User: What surface does this nanobody cover on the SET domain of Set1, a histone-lysine N-methyltransferase from Dictyostelium discoideum?

Target: KRIKFERSDIHDWGLFAMETISAKDMVIEYIGEVIRQKVADEREKRYVKKGIGSSYLFRVDDDTIIDATFKGNLARFINHCCDPNCIAKVLTIGNQKKIIIYAKRDINIGEEITYDYK

Starting nanobody: QVQLQESGGGLVQPGGSLRLSCAASGRTISTYEMSWFRQAPGKEREFVATASPGGGSTFYADSVQGRFTVSRDNAKNTVYLQMNSLKPEDTAVYYCAILLRRGGRNRAGYWGQGTQVTVSS

Folding the sequences together gives this model.
């Protein structure tokens, strides 16, 4: 689509823009299982005990987490950068909160999509 | 330590099919994101397909979407790549790897030795 999973350097793989993305445009929704904090805490302990190599938990608010570890979309492959070109925003649609990744600035073809995981 | 071994490659005519296998030893792979990559001569290694732990989500490169299917058999500790409607541009060494997130980055590691797929025109 607008983004492609590619090699970012010798060891890293990430998502890259396949077309120019304008500042403030939506890039992708961070899709996963919507769970409460208590469930997330229990899953995280279980992930550690079972040796799950990667987990993709994204905090929505104090009691809501999106867990993309088992079910999700390409957004879980977006790499961290302290000076990113994207930002995550929370939108409430109906009774569900969603995480939408937006471009902070214009993103050129071939640039890696990043946001600050903090 | 996990070791990955690919098999099932070979020579096939355009339009044909092959099923690649990636057998793992040393650890259970049901808890890992398992991915397929390929590398044609003189080109960089490129992503082909991935399956989340447990197989609940799969993703494919645009070039193989609709033709390739990744699956896993956790009882055999094995991941598969079913390749249909093969084209000469699918010719490459195919690698199995584990995707891990380290320090906020997605890294591919524990590479197998690869299996050659040749689609002759």
């Amino acid at each position: 689509k607008r983004i492609k999973f590619e090699r970012s350097d010798i060891h890293d793989w990430g998502l890259f823009a396949m077309e120019t993305i304008s500042a403030k445009d939506m890039v992708i929704e961070y899709i996963g299982e919507v769970i409460r904090q208590k469930v997330a805490d229990e899953r995280e302990k279980r992930y550690v005990k079972k040796g799950i190599g990667s987990s993709y938990l994204f905090r929505v608010d104090d009691d809501t987490i999106i867990d993309a570890t088992f079910k999700g979309n390409l957004a879980r492959f977006i790499n961290h950068c302290c000076d990113p070109n994207c930002i995550a925003k929370v939108l409430t649609i109906g009774n569900q909160k969603k995480i939408i990744i937006y471009a902070k600035r214009d993103i050129n073809i071939g640039e890696e999509i990043t946001y600050d995981y903090k | 330590q996990v070791q990955l071994q690919e098999s099932g490659g070979g020579l096939v005519q355009p339009g044909g099919s092959l099923r690649l296998s990636c057998a793992a030893s040393g650890r259970t792979i049901s808890t890992y994101e398992m991915s397929w990559f390929r590398q044609a001569p003189g080109k960089e290694r490129e992503f082909v397909a991935t399956a989340s732990p447990g197989g609940g989500s799969t993703f494919y490169a645009d070039s193989v979407q609709g033709r390739f299917t990744v699956s896993r058999d956790n009882a055999k500790n094995t991941v598969y790549l079913q390749m249909n409607s093969l084209k000469p541009e699918d010719t490459a060494v195919y690698y199995c790897a584990i995707l891990l997130r380290r320090g906020g980055r997605n890294r591919a590691g524990y590479w197998g030795q690869g299996t050659q797929v040749t689609v002759s025109s």

Reply: It covers the target's strand residues F5 and W13, the helical R76 and F77, and surrounding loops bearing D12, Y56, F70 and N79. All three CDRs take part, along with framework residues F37 and F47. Numbering is sequential along each chain, not an antibody scheme. All structures and binding effects here are computed, not measured in a laboratory.

User: Binder N106, in CDR3, hydrogen-bonds to target W13, Y56, F77 and N79. What does N106I do?

Reply: It is predicted to be harmless and is not kept. Isoleucine retains the main-chain bonds to W13 and N79 and packs against F5, W13 and F77. That packing may offset the lost side-chain hydrogen bonds.

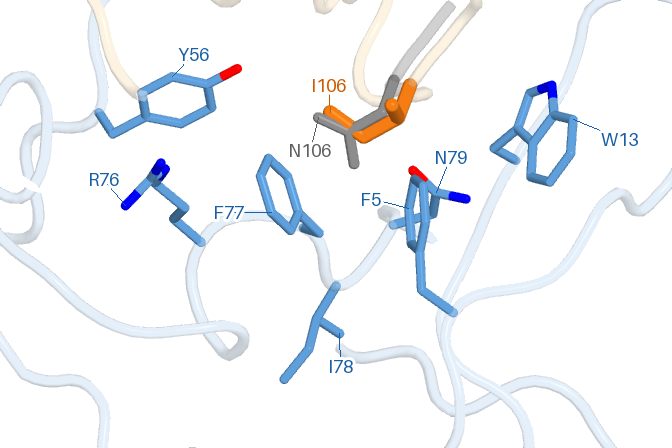
N106I near target F5, W13, F77 and N79, with the old side chain gray, the new one orange and target residues blue. Only one of the repeated predictions is pictured each time, with dashes for its possible hydrogen bonds; a bond that most other predictions lack is treated as absent in the text.

User: And A108L? This CDR3 alanine only grazes target H11 and W13.

Reply: Predicted affinity falls sharply, and the mutant has no reliable modelled placement. There may be too little room for leucine, so alanine stays.

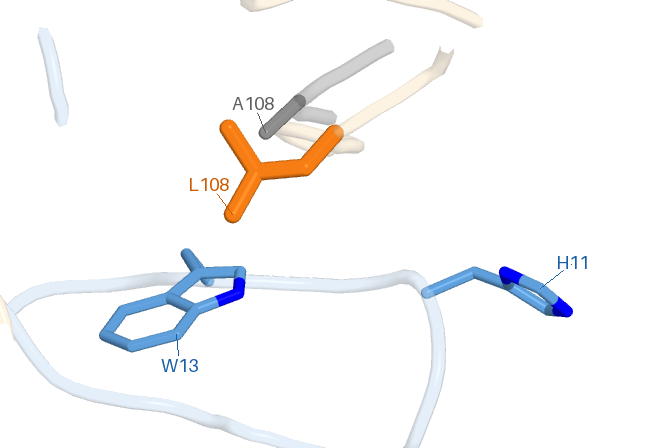
A108L beside target H11 and W13.

User: In CDR1, E33 forms a salt bridge with target R76 and rests against F77. What about E33D?

Reply: The modelled interaction gets stronger, and this becomes the parent sequence. Aspartate keeps the salt bridge but leaves F77. Among other binder residues, F59 replaces T50 against F77, R101 bonds to the R76 backbone, and N106 gains F5 while losing its bond to Y56. The shorter acid may let its neighbors settle more closely.

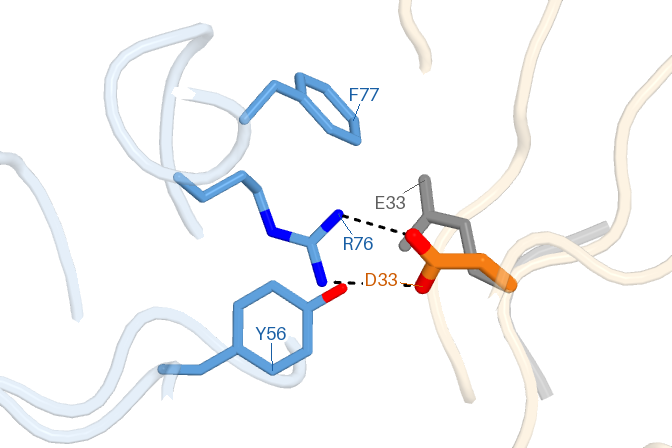
E33D with target Y56, R76 and F77.

User: What if D33R reverses the charge paired with R76?

Reply: The mutant scores far below the parent sequence, with no dependable pose. A long, positive side chain facing another arginine probably brings both repulsion and crowding. D33 stays.

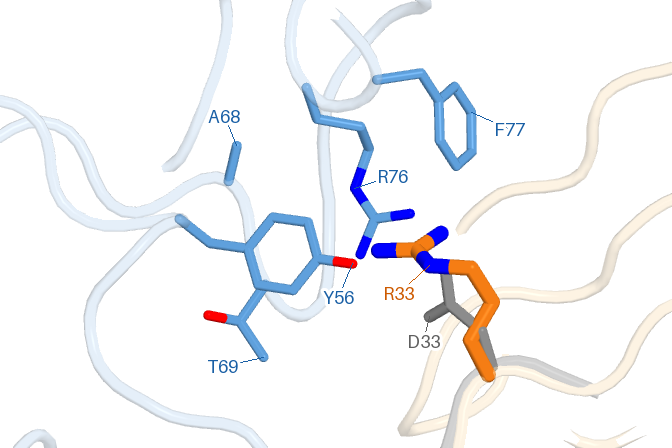
D33R laid onto the parent's pose, near target Y56, R76 and F77.

User: S52, in CDR2, touches target F70 and hydrogen-bonds to its backbone. How does S52T fare?

Reply: It is expected to enhance affinity and joins E33D in the parent sequence. Threonine preserves both F70 contacts and also reaches R76, although binder R107 loses its packing against D12. The added methyl group plausibly fills a small gap while the hydroxyl keeps its job.

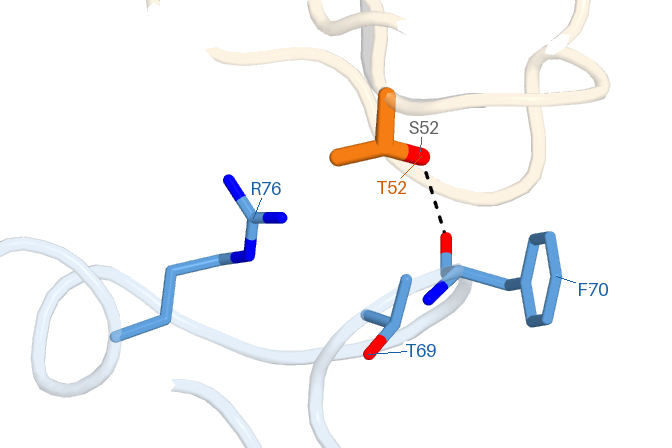
S52T with target T69, F70 and R76.

User: R102, in CDR3, has no consistent contact with the target. What happens with R102Y?

Reply: Predicted affinity is essentially unchanged. Tyrosine finds no lasting partner either, which probably explains the indifference. Arginine is retained.

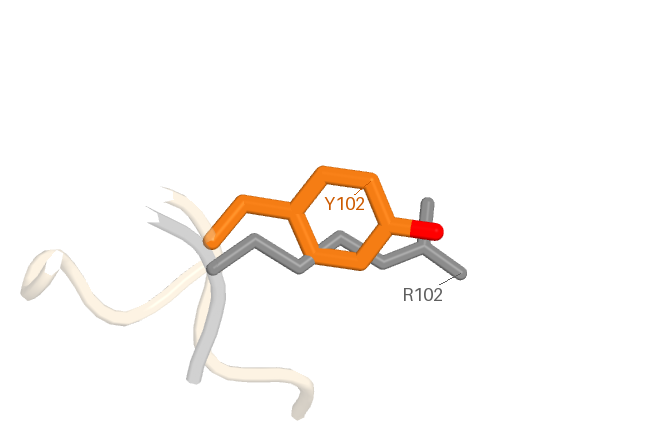
R102Y, with no target residue close enough to be drawn.

User: CDR3's R105 forms salt bridges with target D12 and E112, bonds to S8 and lies against N79. What about R105Q?

Reply: The modelled interaction gets weaker, so R105 stays. Glutamine still touches N79 and bonds to the H80 backbone, and binder R101 gains a bond to the I78 backbone. These neutral contacts apparently cannot replace a positive charge between two acids.

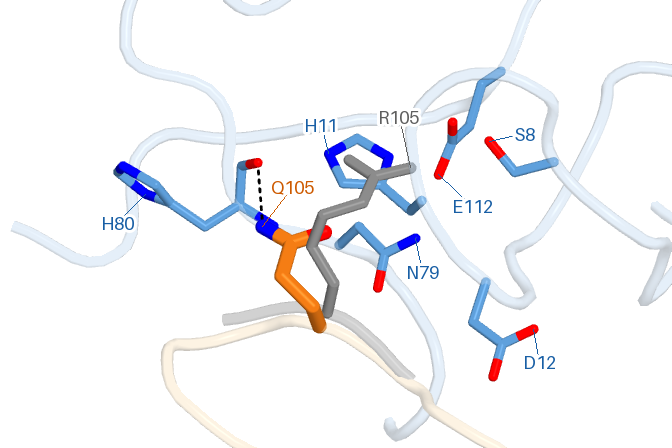
R105Q among target S8, D12, N79, H80 and E112.

User: R107 also pairs with target D12, and it leans on H11. What does R107G do?

Reply: The mutation is predicted to be harmful and is dropped. Glycine merely brushes D12 and W13, and binder N106 loses its side-chain bond to the W13 backbone. The cost could come from lost charge, lost packing or a more flexible loop.

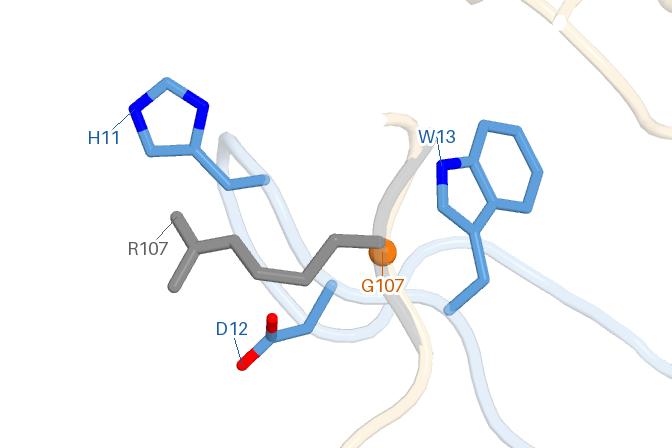
R107G near target H11, D12 and W13.

User: G56, in the binder's CDR2, sits just within reach of target F70 and K71. And G56W?

Reply: It scores level with the parent sequence, which keeps glycine. Tryptophan does lie against both residues, so there seems to be room, but covering this edge brings no predicted gain.

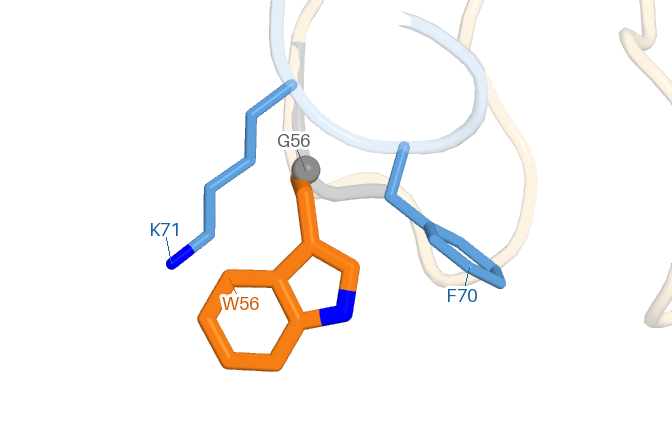
G56W beside target F70 and K71.

User: T52 bonds to the target's F70 backbone and touches F70 and R76. What about T52E?

Reply: It is expected to reduce affinity greatly, and no trustworthy pose emerges. Although R76 is nearby, glutamate is probably too long for this spot and cannot donate a hydrogen bond as a hydroxyl can. T52 remains.

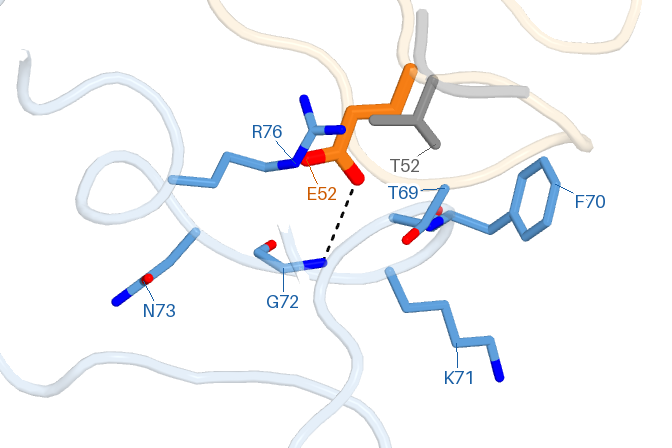
T52E near target T69, F70, G72 and R76.

User: In CDR1, T31 rests on target K50 and I52. Does T31S change anything?

Reply: Predicted affinity holds steady. Serine touches the same residues, suggesting that the methyl group matters little here. The parent keeps threonine.

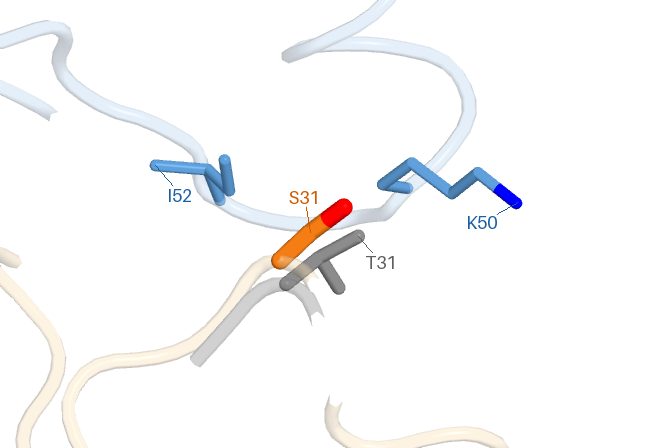
T31S against target K50 and I52.

User: CDR3's R101 lies against target S55, Y56 and Y117, and hydrogen-bonds to Y117 and the backbones of S55 and R76. How does R101L do?

Reply: It is predicted to be harmless, though it is not adopted. Leucine packs against S54, Y56 and Y117 and makes a main-chain bond with S54, while binder N106 loses its side-chain bond to W13. Nonpolar contact with the tyrosines seems able to stand in for arginine's charge and hydrogen bonds.

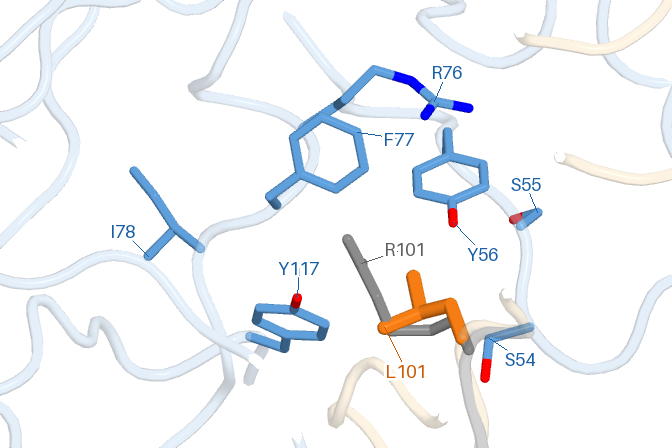
R101L with target S54, S55, Y56 and Y117.

User: L99, also in CDR3, sits against target F5 and F77. What does L99V do?

Reply: Predicted affinity falls, and leucine stays. Valine makes no sustained contact, presumably because it is too short to reach the rings. The N106 side-chain bond to W13 disappears here too.

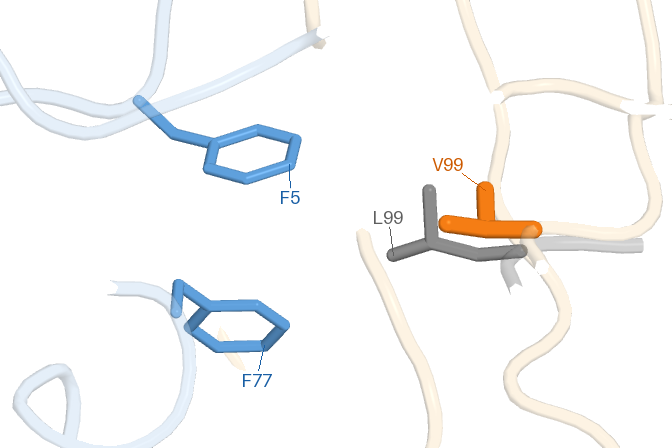
L99V facing target F5 and F77.

User: And L99F, at that same spot between F5 and F77?

Reply: This mutant also scores below the parent sequence and is set aside. Phenylalanine touches F5 and W13 but loses F77. Binder R105 gains a bond to the H80 backbone, and N106 again loses its side-chain bond to W13. Leucine's shape seems to fit better than either a shorter branch or a flat ring.

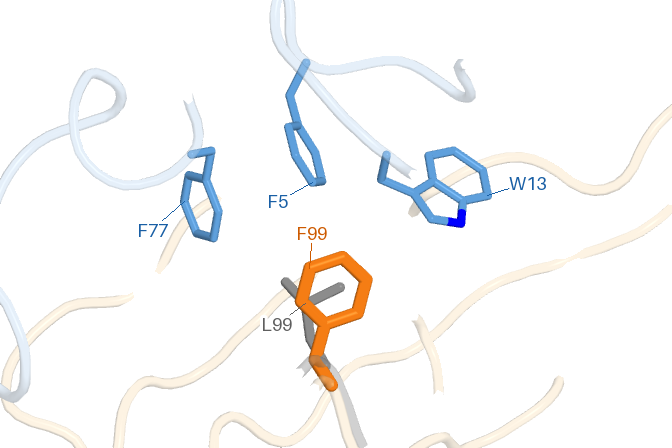
L99F with target F5, W13 and F77.

User: In the current parent, N106 hydrogen-bonds to target W13, F77 and N79 and packs against W13 and F77. What about N106R?

Reply: The modelled interaction gets weaker, so N106 remains. Arginine keeps the main-chain bonds, packs against F5, Y56 and F77, and bonds to Y56 and the R76 backbone, while binder R107 regains packing on D12. But the new charge sits close to target R76, and repulsion probably outweighs those contacts.

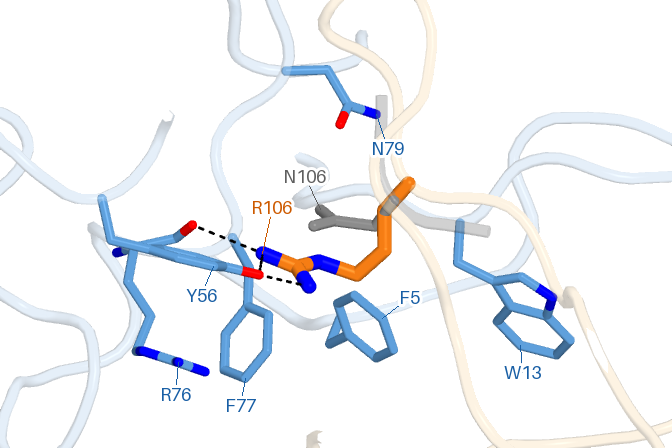
N106R among target F5, W13, Y56, R76 and F77.

User: What does R101A do to the side chain lying along target S55, Y56 and Y117?

Reply: It is expected to reduce affinity and is not kept. Alanine only skims S55 and Y56. Binder R107 packs against D12, and N106 loses its side-chain bond to W13, but that loss also accompanies the neutral R101L. Missing bulk against the tyrosines is the likelier cause.

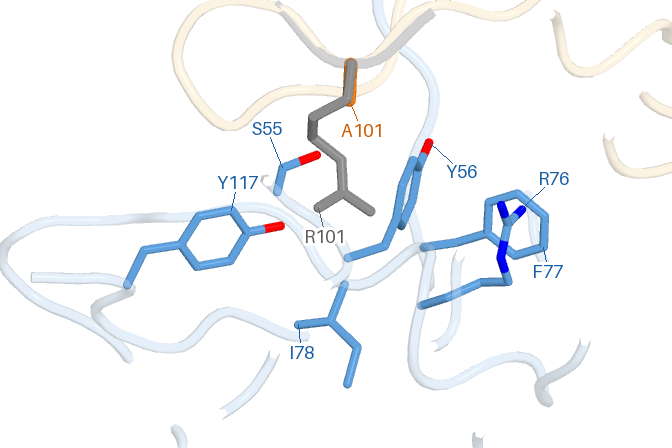
R101A near target S55, Y56 and Y117.

User: How about D33I, replacing the acid paired with target R76?

Reply: Predicted affinity falls steeply, and aspartate stays. Isoleucine touches Y56, but the salt bridge is gone, as is the N106 side-chain bond to W13. Together with D33R, this suggests that R76 needs a negative partner here.

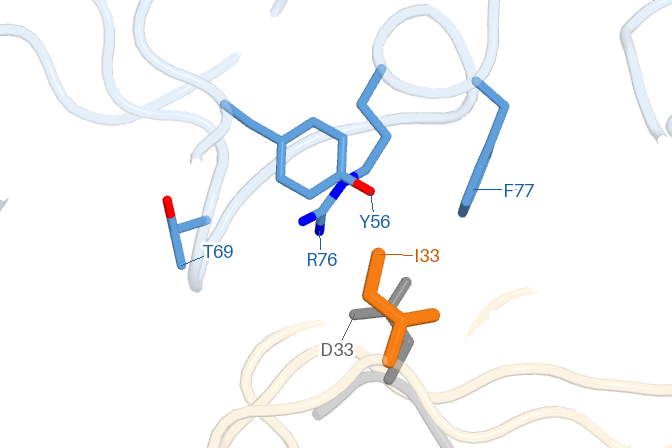
D33I with target Y56, R76 and F77.

User: What happens with N106H, where asparagine bonds to target W13, F77 and N79?

Reply: The mutant scores above the parent sequence and replaces it. Histidine keeps the main-chain bonds and the F77 packing, and its side chain bonds to Y56, N79 and the backbones of R76 and F77. In the binder's CDR1, T31 gains bonds to the G51 and G53 backbones, and Y32 meets G53. Binder R101 loses its bond to R76, and R105 its bond to S8. A compact, largely neutral ring probably combines packing with hydrogen bonding while avoiding arginine's repulsion.

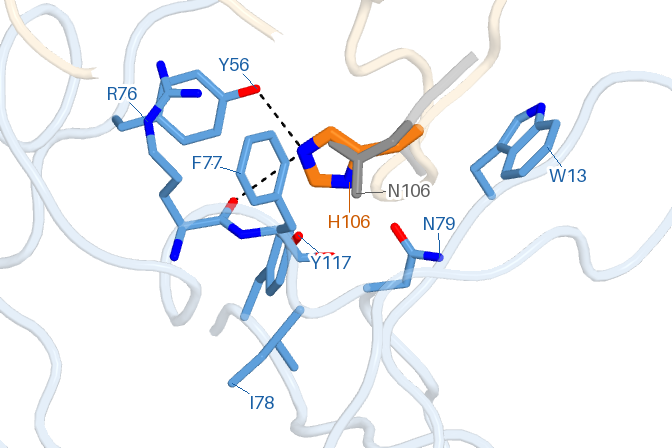
N106H among target W13, Y56, R76, F77 and N79.

User: R107 now rests against target D12 and forms a salt bridge with it. What about R107Y?

Reply: The modelled interaction is about as strong as before, and arginine is retained. Tyrosine gives up the salt bridge and lies against H11. Since glycine is predicted to be harmful here, a substantial side chain may matter more than the charge.

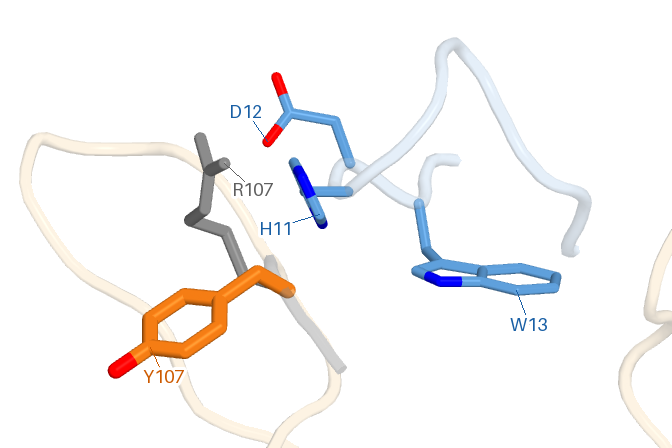
R107Y beside target H11, D12 and W13.

User: Which design comes out best overall?

Reply: The one carrying E33D, S52T and N106H. It scores far above the starting nanobody, and its interface is predicted with confidence.

Final nanobody: QVQLQESGGGLVQPGGSLRLSCAASGRTISTYDMSWFRQAPGKEREFVATATPGGGSTFYADSVQGRFTVSRDNAKNTVYLQMNSLKPEDTAVYYCAILLRRGGRHRAGYWGQGTQVTVSS

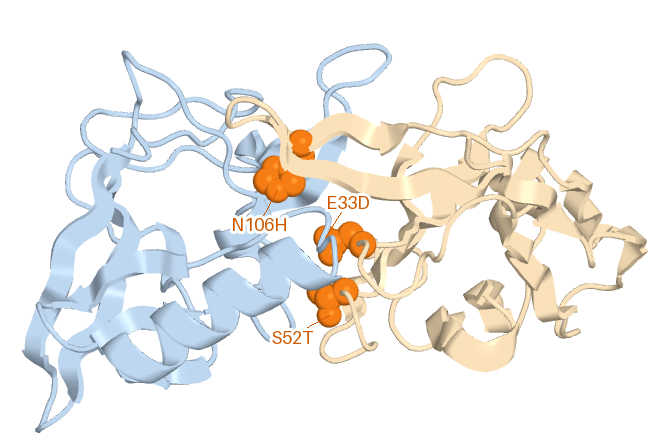
The whole final complex, with the target pale blue, the binder pale orange and side chains that differ from the start as orange spheres.

User: So what does this target want from a binder?

Reply: The predictions favor a short acid at binder position 33 for target R76, and a small hydroxyl side chain at 52, preferably threonine, for the F70 backbone. In CDR3, they favor leucine at 99 against F5 and F77, arginine at 105 between D12 and E112, and histidine at 106 among Y56, R76, F77 and N79. Positions 101 and 107 appear to need bulk more than charge. Framework F37 and F47 cover W13 in the model, though their contribution is untested, and positions 31, 56 and 102 tolerate the substitutions tried.

The predictions argue against arginine at 33 or 106, near target R76, and against removing the charge at 33 or 105. They also disfavor glutamate at 52, valine or phenylalanine at 99, very small residues at 101 or 107, and leucine in place of the small alanine at 108.